# Designing an antibody Fv against a DUF2513 domain-containing protein from Phascolarctobacterium

Target, whose residues carry no prefix: MRINYDLVRKILISVADSDIHQDISNYNICIGEDTDVVGWHIGKLIEAGYLKGINSSTKTEPYDYICVELTYSGEQFLNKIENNQLWAKIKKYLGDNSVSITFKAIELTYNILR

Starting Fv, with heavy (H:) and light (L:) chains each numbered sequentially: VH: QVQLQQSGADLVRPGASVKLSCTASGFTVAKYLIHWVKQRPEQGLEWIGRILSKFGDIKYAPKFQDKATLTADTSSNTAYLQLSSLTSEDTAVYYCGRGPHIDSWGQGTTLTVSS VL: DIVMTQSQKLMSTSVGDRVSITCKASQIVKRNLAWYQQKPGQSPKPLIYLASFRQTGVPDRFTGSGSGTDFTLTINNVQSDDLADYFCLQVYKLPPTFGAGTKLELK

Predicted complex (target, then binder):
């Protein structure tokens, strides 16, 4: 499975916009995706330092995360991609220049397009 | 394909209890928030509660705290809404829905409470 | 409870028109707002979630906008199949609450 960066953006938005009193998991975010796919992406976002959370995975449920929160770095990254029009421009720029989409490529492109 | 199939229309007497069912296909009911919603023409849509049965997480609207009981059965992939001490105010269409933003709705169950 | 107000109960339109349906929250709900379409005798159909994301299978002539307290569902190039009730739902705070709906009908 490869990272879906549109889903990454939706996950970050949903976490950022959640009630501070709500415990966030891959089972209660407003994404409309398979909960295991969301969990896998949360894992990648934790590896990237954009989310923190508790890995509650088991042998039969390998993609379980609870107490999910946006990190400071995650908030900074979200600020760059949150605007719909700019996000569309970032994706178009990467596609037009045949650049593989990555977290780094997104940040560099944001700095070009600002 | 994601679907929520609800139990058929029911006619009950005041004071009785009823248990409405919502069977999921295309996903595991225990791994999603399942909401219950009441609809009446003059009062619109009212949220009853939600269940995330994987974690035993059940929430009710205060209005329904003493009226409604939410359960789920993983083996049949079915969520349940039990309504107790029925009155004419409980006559409505009841929906189940999946997600936190409800992204799939059951077809609805019409409940009629008649003396 | 957060009150969701749809100030227009009924809107008359013609095929091909652009229509905007509004929903106002009594408190900030950020982007935790969904829009639904409902026809008589049918369950609600999801249109928009997180204020601006279209549900799969919803035509792109349906757009959602807004954040905080003021939200708009815009229908471009209205079709006869779009004649229905439209309502919003906030999912930010318990209990989730619905707008009373806006009925869209043909002139």
């Amino acid at each position: 499975m490869r990272i879906n960066y549109d889903l990454v953006r939706k996950i970050l938005i949903s976490v950022a916009d959640s009630d501070i009193h709500q415990d966030i998991s891959n089972y209660n975010i407003c994404i409309g995706e398979d909960t295991d796919v969301v969990g896998w992406h949360i894992g990648k976002l934790i590896e990237a330092g954009y989310l923190k959370g508790i890995n509650s995975s088991t042998k039969t449920e390998p993609y379980d995360y609870i107490c999910v929160e946006l990190t400071y770095s995650g908030e900074q990254f979200l600020n760059k991609i949150e605007n719909n029009q700019l996000w569309a421009k970032i994706k178009k720029y990467l596609g037009d220049n045949s650049v593989s989409i990555t977290f780094k490529a997104i940040e560099l492109t944001y700095n070009i397009l600002r | 394909q994601v679907q929520l199939q609800q139990s058929g229309a029911d006619l009950v007497r005041p004071g009785a209890s009823v248990k409405l069912s919502c069977t999921a296909s295309g996903f595991t009911v225990a791994k999603y928030l399942i909401h219950w919603v009441k609809q009446r023409p003059e009062q619109g849509l009212e949220w009853i509660g939600r269940i995330l049965s994987k974690f035993g997480d059940i929430k009710y609207a205060p209005k329904f705290q003493d009226k409604a009981t939410l359960t789920a059965d993983t083996s049949s992939n079915t969520a349940y809404l039990q309504l107790s001490s029925l009155t004419s105010e409980d006559t409505a269409v009841y929906y189940c829905g999946r997600g936190p933003h409800i992204d799939s709705w059951g077809q609805g169950t019409t409940l009629t409470v008649s003396s | 409870d957060i009150v969701m107000t749809q100030s227009q109960k009924l809107m008359s339109t013609s095929v091909g028109d652009r229509v905007s349906i509004t929903c106002k929250a009594s408190q900030i709900v950020k982007r935790n707002l969904a829009w639904y379409q409902q026809k008589p005798g049918q369950s609600p159909k999801p249109l928009i979630y997180l204020a601006s994301f279209r549900q799969t299978g919803v035509p792109d002539r349906f757009t959602g906008s807004g954040s905080g307290t003021d939200f708009t569902l815009t229908i471009n190039n209205v079709q006869s199949d779009d004649l229905a009730d439209y309502f919003c739902l906030q999912v930010y705070k318990l209990p989730p609450t619905f707008g009373a709906g806006t009925k869209l009908e043909l002139k």

All structures and effects here are model-based predictions, and none has been tested experimentally.

## CDR-H1, CDR-H3 and their light-chain neighbours

Problem 1. Is H:p.Lys31Arg/L:p.Tyr92Arg a gain or a loss for binding?

Solution. A large predicted loss. In the starting design, our working design for now, H:Lys31 in CDR-H1 lies against Tyr27 and forms salt bridges with Asp36 and Glu61, while L:Tyr92 in CDR-L3 rests on Ser18 and Asp19. The variant has no reliable bound arrangement. Added positive charge apparently cannot make up for altered side-chain shapes.

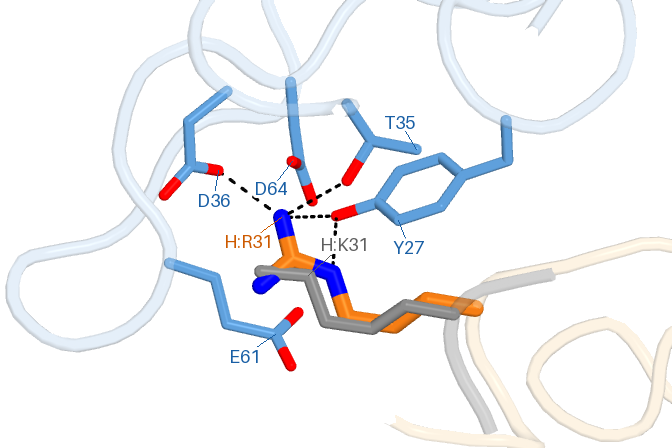
H:p.Lys31Arg near Tyr27, Asp36 and Glu61, with the old side chain gray, the new one orange and target residues blue. Each close-up shows one of several predicted models, with close polar atoms joined by dashes; the text counts only contacts that most of the models share.

Problem 2. How would you summarise the binding consequence of H:p.Tyr32Asp/H:p.Pro100Thr?

Solution. Greatly reduced predicted binding. H:Tyr32 normally touches Thr35, and H:Pro100 in CDR-H3 sits against Asn28, Ile29 and Cys30. The variant cannot be placed with confidence. Aspartate may be repelled by the acidic stretch around Thr35.

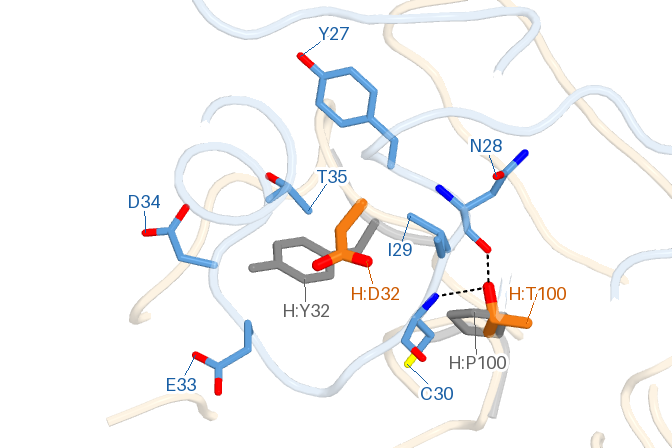
H:p.Tyr32Asp/H:p.Pro100Thr beside target residues Tyr27 to Cys30 and Glu33 to Thr35.

Problem 3. With H:p.Pro100Lys/L:p.Asn32His, is the complex more or less stable?

Solution. Much less stable, as modelled, with no dependable docking. Lysine replaces the proline lying on Asn28 to Cys30. In CDR-L1, L:Asn32 hydrogen-bonds to the Asp17 backbone, a geometry that a histidine ring may not reproduce.

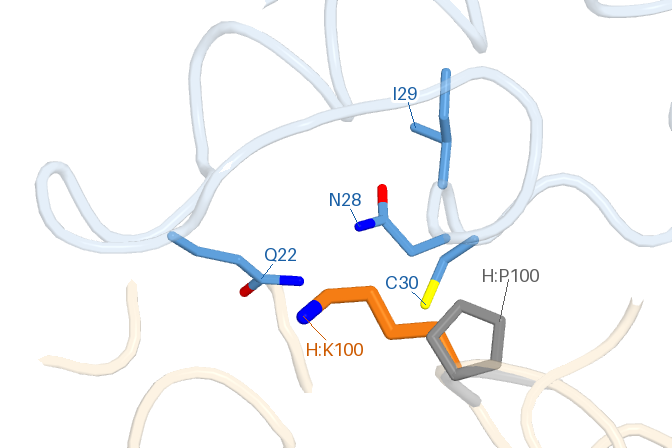
H:p.Pro100Lys laid onto the earlier design's pose, near Gln22, Asn28, Ile29 and Cys30.

Problem 4. Do you expect a gain or a loss from H:p.Tyr32Phe/L:p.Arg31Gly/L:p.Asn32Thr?

Solution. A heavy predicted loss, leaving the binding arrangement uncertain. Phenylalanine keeps the ring that touches Thr35, but glycine deletes the CDR-L1 side chain that lies on Ile13 and pairs with Asp17 and Glu82. Threonine also replaces the amide bonded to Asp17. The light-chain replacements are the likelier cause.

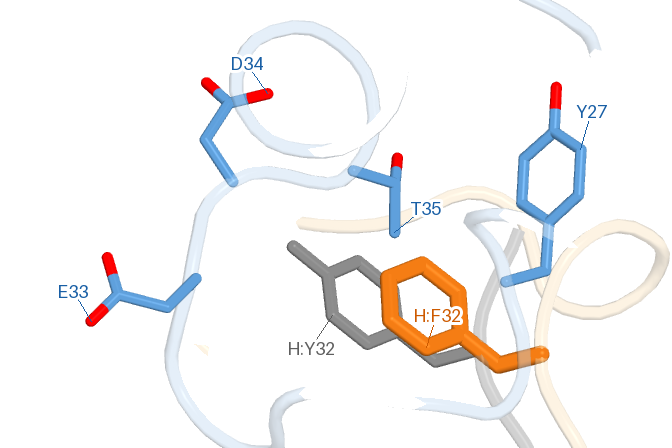
H:p.Tyr32Phe with Tyr27, Glu33, Asp34 and Thr35.

## CDR-L1, the light-chain framework and the heavy-chain loops

Problem 5. What does L:p.Arg31Gln/L:p.Asn32Asp do to binding?

Solution. Predicted binding drops sharply, and no credible complex emerges. Glutamine cannot form arginine's salt bridges with Asp17 and Glu82. Aspartate lacks asparagine's side-chain hydrogen-bond donor and brings negative charge toward Asp17. Both plausibly clash with the needs of this acidic helical surface.

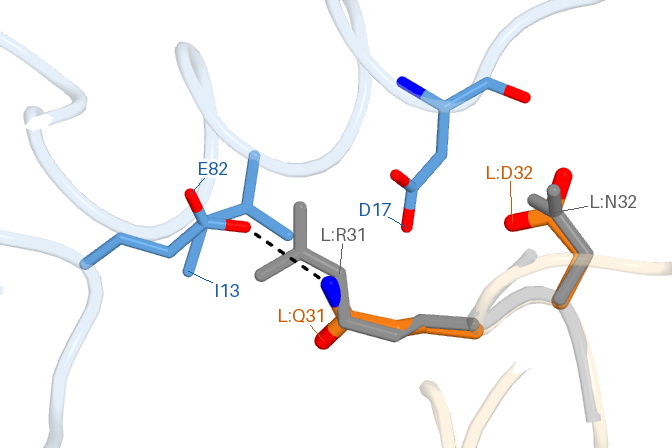
L:p.Arg31Gln/L:p.Asn32Asp with Ile13, Asp17 and Glu82.

Problem 6. Would H:p.Asp103Lys/L:p.Tyr49Asp make the complex more or less stable?

Solution. Far less stable in the prediction, with no trustworthy placement. H:Asp103 in CDR-H3 only grazes Gly32, and the framework residue L:Tyr49 hydrogen-bonds to Lys10. Aspartate might seem a natural partner for that lysine, but may be too short. The charge reversal could also disturb CDR-H3.

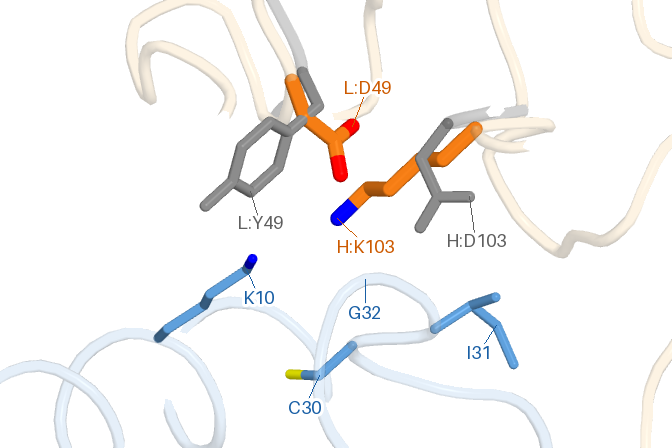
H:p.Asp103Lys/L:p.Tyr49Asp with Lys10, Cys30, Ile31 and Gly32.

Problem 7. Is H:p.Lys31Tyr/H:p.Tyr32Thr/L:p.Tyr92Arg, in your view, a gain or a loss?

Solution. A large computed loss, and the variant's position is unresolved. It gives up the charge that pairs with Asp36 and Glu61, the ring on Thr35 and the ring on Ser18 and Asp19. Their separate costs cannot be told apart.

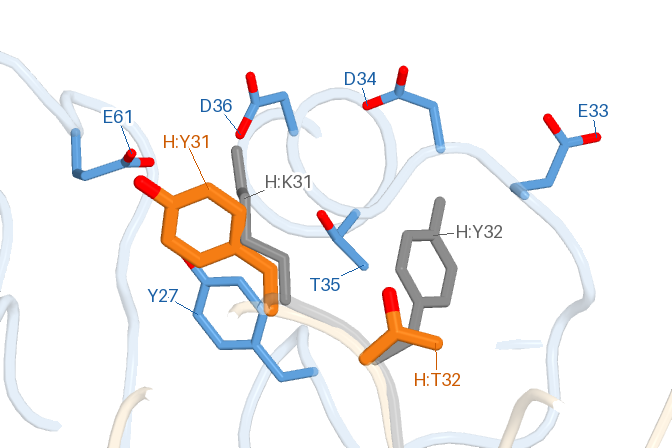
H:p.Lys31Tyr/H:p.Tyr32Thr laid onto the earlier design's pose, near Tyr27, Thr35, Asp36 and Glu61.

## CDR-H2 and the surroundings of light-chain position 49

Problem 8. How does H:p.Lys54Val/L:p.Lys30Asn affect binding?

Solution. Predicted binding is much reduced, without a convincing bound structure. H:Lys54 in CDR-H2 lies along Tyr27 and pairs with Asp64, while L:Lys30 in CDR-L1 touches Asp17. Shorter, neutral side chains probably sacrifice both reach and attraction to these acids.

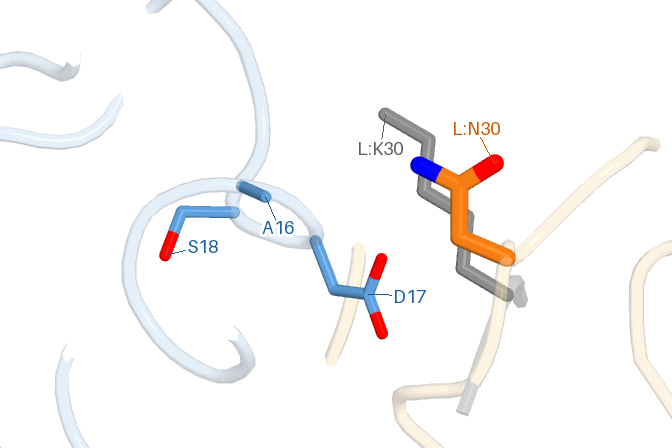
L:p.Lys30Asn beside Ala16, Asp17 and Ser18.

Problem 9. If H:p.Phe55Ile/L:p.Tyr49Leu goes in, is the complex more or less stable?

Solution. More stable, by prediction, and this becomes the working design. H:Ile55 loses phenylalanine's contact with Tyr27. L:Leu49 trades the Lys10 hydrogen bond for a hydrophobic contact with Ile31. Elsewhere, H:Lys54 gains a salt bridge with Glu61, and H:Asp103 settles against Gly32 and bonds to its backbone. The benefit may partly lie in these indirect adjustments.

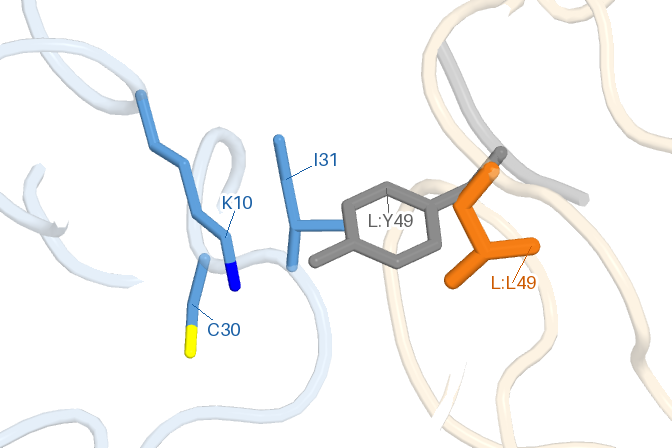
L:p.Tyr49Leu with Lys10, Cys30 and Ile31.

Problem 10. Would you call L:p.Arg31His/L:p.Leu49Tyr a gain or a loss?

Solution. A severe predicted loss, with no reliable docking. Tyrosine replaces the leucine on Ile31, but the starting design already accommodates it. Suspicion therefore falls on histidine, which is shorter than arginine and mostly uncharged, a poor bridge between Asp17 and Glu82.

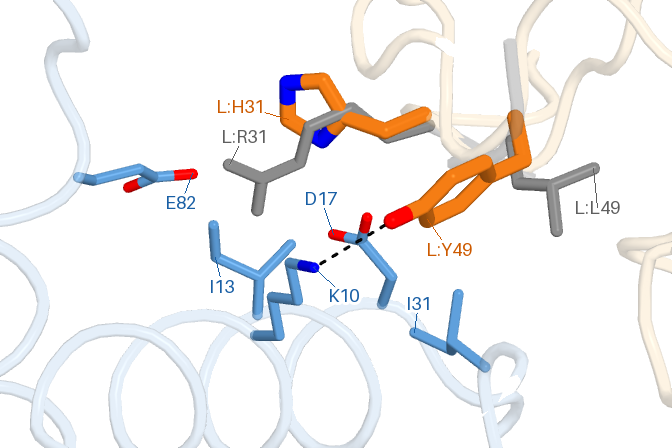
L:p.Arg31His/L:p.Leu49Tyr with Lys10, Ile13, Asp17, Ile31 and Glu82.

Problem 11. What is the binding consequence of H:p.Leu33Gln/H:p.Leu52Ala/L:p.Lys93Asp?

Solution. Strongly reduced predicted binding, and no secure placement. H:Leu33 in CDR-H1 and H:Leu52 in CDR-H2 cover Asn28 and Tyr27 respectively; one turns polar and the other shrinks. In CDR-L3, the lysine paired with Asp19 becomes an acid likely to repel it. Any of these could contribute.

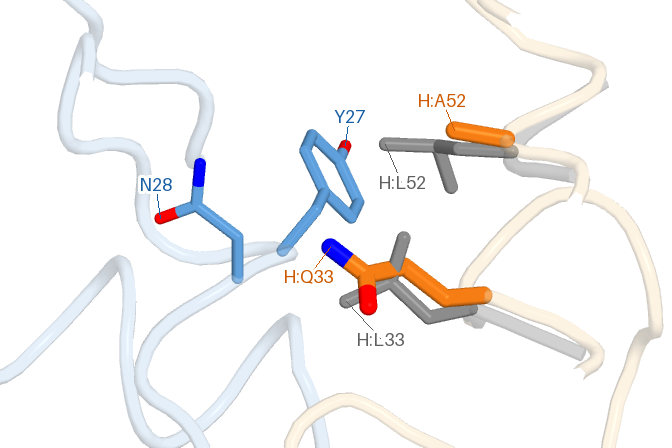
H:p.Leu33Gln/H:p.Leu52Ala laid onto the earlier design's pose, beside Tyr27 and Asn28.

Problem 12. Does H:p.Pro100Met/L:p.Asn32Arg/L:p.Leu50Val leave the complex more or less stable?

Solution. Far less stable, as computed, with the arrangement in doubt. Methionine replaces the proline on Asn28 to Cys30, and valine shortens the CDR-L2 leucine touching Ile13 and Ile31. Arginine suits Asp17 in charge, but may be too long for asparagine's close backbone bond.

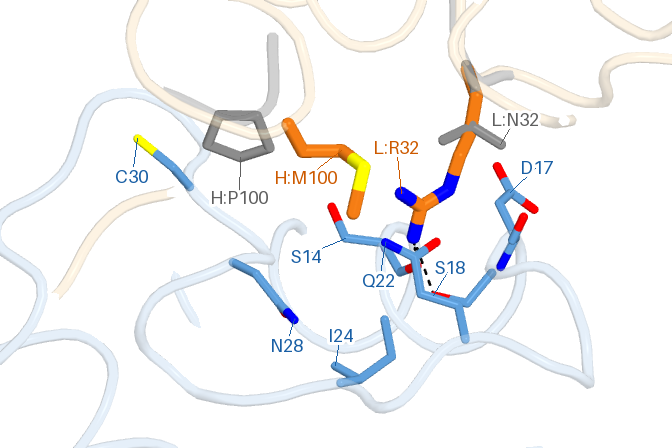
H:p.Pro100Met/L:p.Asn32Arg with Asp17, Ser18, Gln22, Asn28 and Cys30.

Problem 13. Is H:p.Ile55Lys/H:p.Pro100Gln/L:p.Leu49Tyr a gain or a loss for binding?

Solution. A large predicted gain, and all three replacements enter the working design. Where isoleucine has no lasting contact, H:Lys55 lies on Tyr27 and pairs with Asp64. H:Gln100 keeps Ile29 and Cys30 but lets go of Asn28. L:Tyr49 still touches Ile31 and adds hydrogen bonds to its backbone and to Lys10. The close contacts of H:Asp103 with Gly32 and L:Leu50 with Ile13 fade. The new polar interactions plausibly outweigh this, though no single replacement can claim the credit.

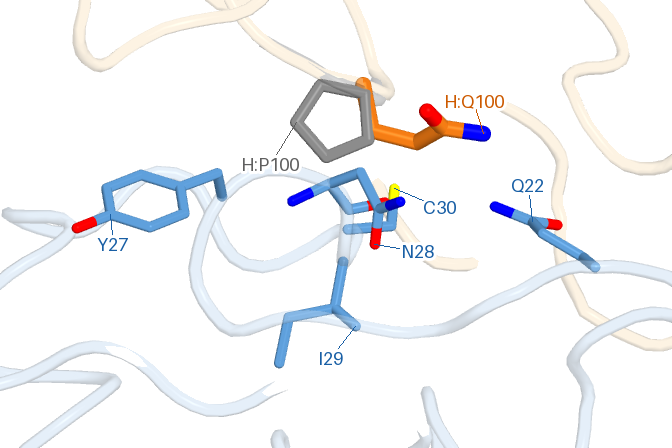
H:p.Pro100Gln with Gln22, Tyr27, Asn28, Ile29 and Cys30.

## CDR-H1 and the surrounding rim

Problem 14. How would you sum up the effect of H:p.Lys31Tyr/H:p.Tyr32Lys on binding?

Solution. Greatly reduced predicted binding. H:Tyr31 keeps the Tyr27 contact and hydrogen-bonds to Glu61, but the salt bridges with Asp36 and Glu61 vanish, as does a backbone bond to Thr35. H:Lys32 still touches Thr35, bonding to the backbone of Glu33 instead of Thr35, yet forms no salt bridge. The loop's net charge is unchanged, so where the charge sits seems to matter.

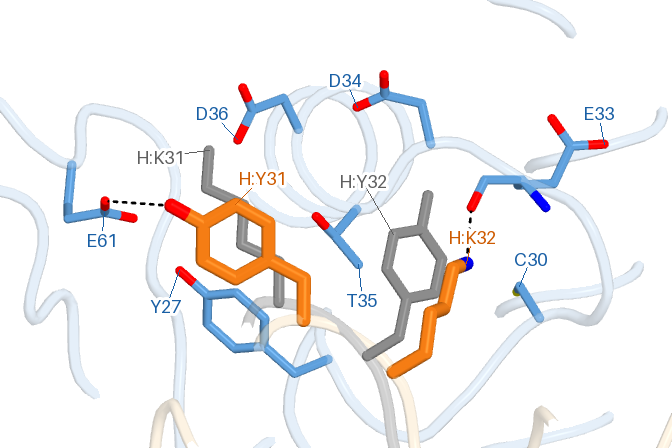
H:p.Lys31Tyr/H:p.Tyr32Lys with Tyr27, Glu33, Thr35, Asp36 and Glu61.

Problem 15. Is the complex more or less stable with H:p.Tyr32Ser/H:p.Leu33Ile/L:p.Tyr92His?

Solution. Less stable, as modelled. H:Ser32 loses tyrosine's contact and hydrogen bond with Thr35, while H:Ile33 preserves the Asn28 contact. L:His92 merely brushes Asp17, Asp19 and Gln22, where tyrosine rests on Ser18 and Asp19. Small shifts bring L:Tyr49 toward Lys10 and away from Ile31, and L:Phe53 onto Arg9, apparently without making up for the two lost tyrosines.

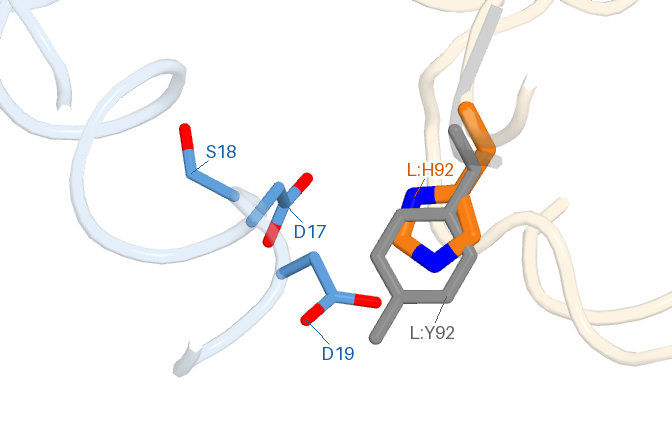
L:p.Tyr92His beside Asp17, Ser18 and Asp19.

Problem 16. Do you judge H:p.Lys55Thr/L:p.Tyr49Ile a gain or a loss?

Solution. A predicted loss. H:Thr55 holds neither Tyr27 nor Asp64. L:Ile49 touches Ile31 but has no hydroxyl to bond with its backbone or with Lys10. A new hydrogen bond from L:Ser52 to Asn84 seems insufficient compensation. This largely undoes the polar contacts gained in trial 13, supporting their joint value.

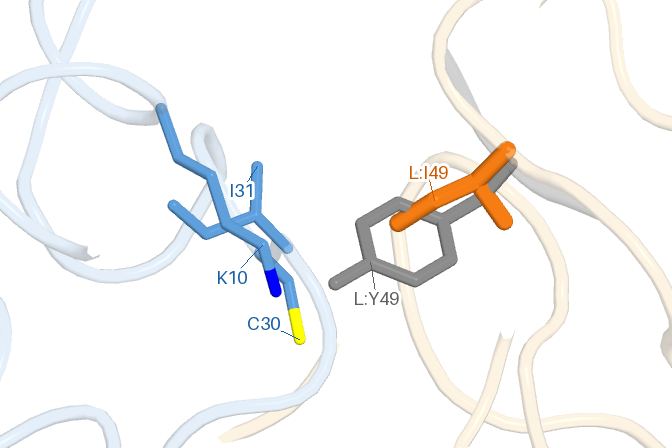
L:p.Tyr49Ile with Lys10, Cys30 and Ile31.

Problem 17. What happens to binding with H:p.Tyr32Asn/H:p.Gln100Thr?

Solution. Predicted binding is about unaltered, and the working design stays. H:Asn32 loses tyrosine's hold and only skims Thr35. H:Thr100 exchanges contact with Ile29 and Cys30 for a hydrogen bond to the Asn28 backbone. The effects may cancel, or both may be small. Threonine is tolerated here, which points toward H:Asp32 in trial 2, although the background differs.

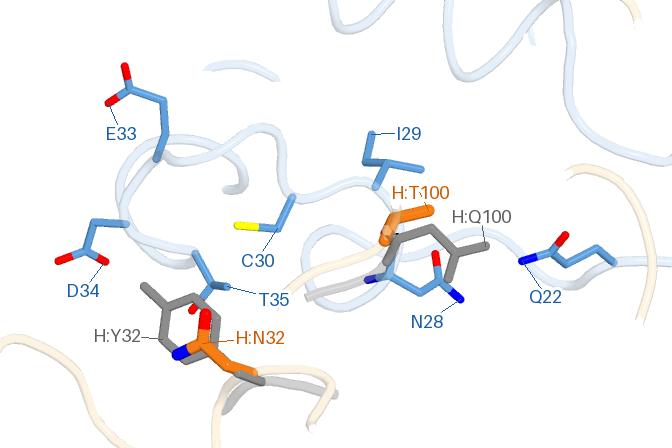
H:p.Tyr32Asn/H:p.Gln100Thr with Asn28, Ile29, Cys30 and Thr35.

Problem 18. If H:p.Ala30Arg/H:p.Tyr32Trp goes in, is the complex more or less stable?

Solution. More stable in the prediction, and both replacements join the working design. Alanine has no steady partner, whereas H:Arg30 reaches Glu61, taking over that salt bridge from H:Lys31. H:Trp32 gives up tyrosine's hydrogen bond but spreads across Glu33, Asp34 and Thr35. H:Lys54 loosens its packing on Glu61 and bonds to Tyr27, while H:His101 meets Ile31 and L:Lys93 meets Asp19. Broader coverage and the added charge may both help.

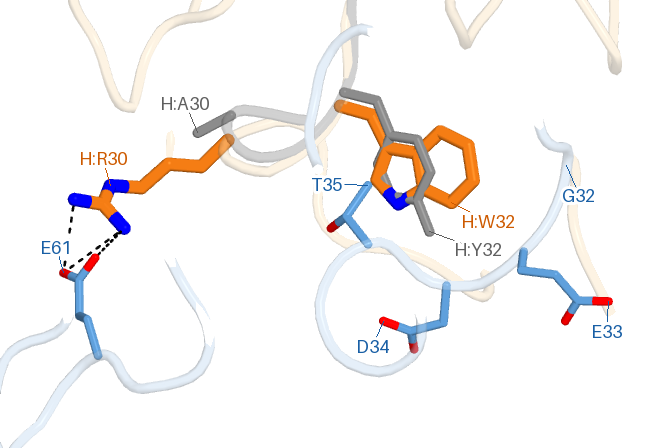
H:p.Ala30Arg/H:p.Tyr32Trp with Gly32, Glu33, Asp34, Thr35 and Glu61.

## The whole interface

The best design overall is that of trial 18, with a confidently modelled interface and far better predicted binding than the start. It carries H:p.Ala30Arg/H:p.Tyr32Trp/H:p.Phe55Lys/H:p.Pro100Gln, and its light chain is back to the original.

Final sequence: VH: QVQLQQSGADLVRPGASVKLSCTASGFTVRKWLIHWVKQRPEQGLEWIGRILSKKGDIKYAPKFQDKATLTADTSSNTAYLQLSSLTSEDTAVYYCGRGQHIDSWGQGTTLTVSS VL: DIVMTQSQKLMSTSVGDRVSITCKASQIVKRNLAWYQQKPGQSPKPLIYLASFRQTGVPDRFTGSGSGTDFTLTINNVQSDDLADYFCLQVYKLPPTFGAGTKLELK

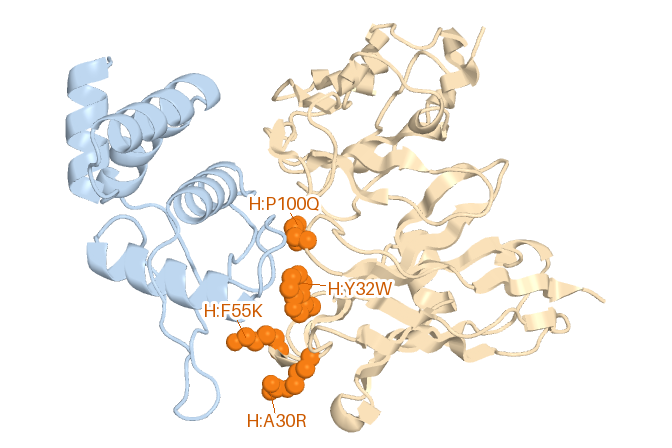
The final complex, with the target pale blue, the binder pale orange and side chains that differ from the start as orange spheres.

What does this target want? The predictions favor long, positive side chains placed at its acidic patches: H:Arg30 at Glu61, H:Lys31 at Asp36, H:Lys54 at Glu61 and Asp64, and H:Lys55 at Asp64. On the light chain, they favor L:Arg31 spanning Asp17 and Glu82, with the compact amide of L:Asn32 bonded to the Asp17 backbone.

Between these charges, they favor hydrophobic cover from H:Leu33 and H:Leu52 on Asn28 and Tyr27, and aromatic rings at H:Trp32 over Glu33 to Thr35, L:Tyr92 on Ser18 and Asp19, and L:Phe53 on Lys10 and Ile13. Tyrosine at L:49 offers a hydrogen bond to Lys10, though leucine is also workable. H:100 accepts proline, glutamine or threonine, depending on context.

The predictions disfavor replacing H:Lys31, L:Arg31 or L:Asn32, shortening the CDR-H2 lysines, and putting acids opposite the target's acids. Because every trial combines replacements, these preferences are inferences from patterns, but they suggest that positive charge helps only where its reach and shape fit the surface.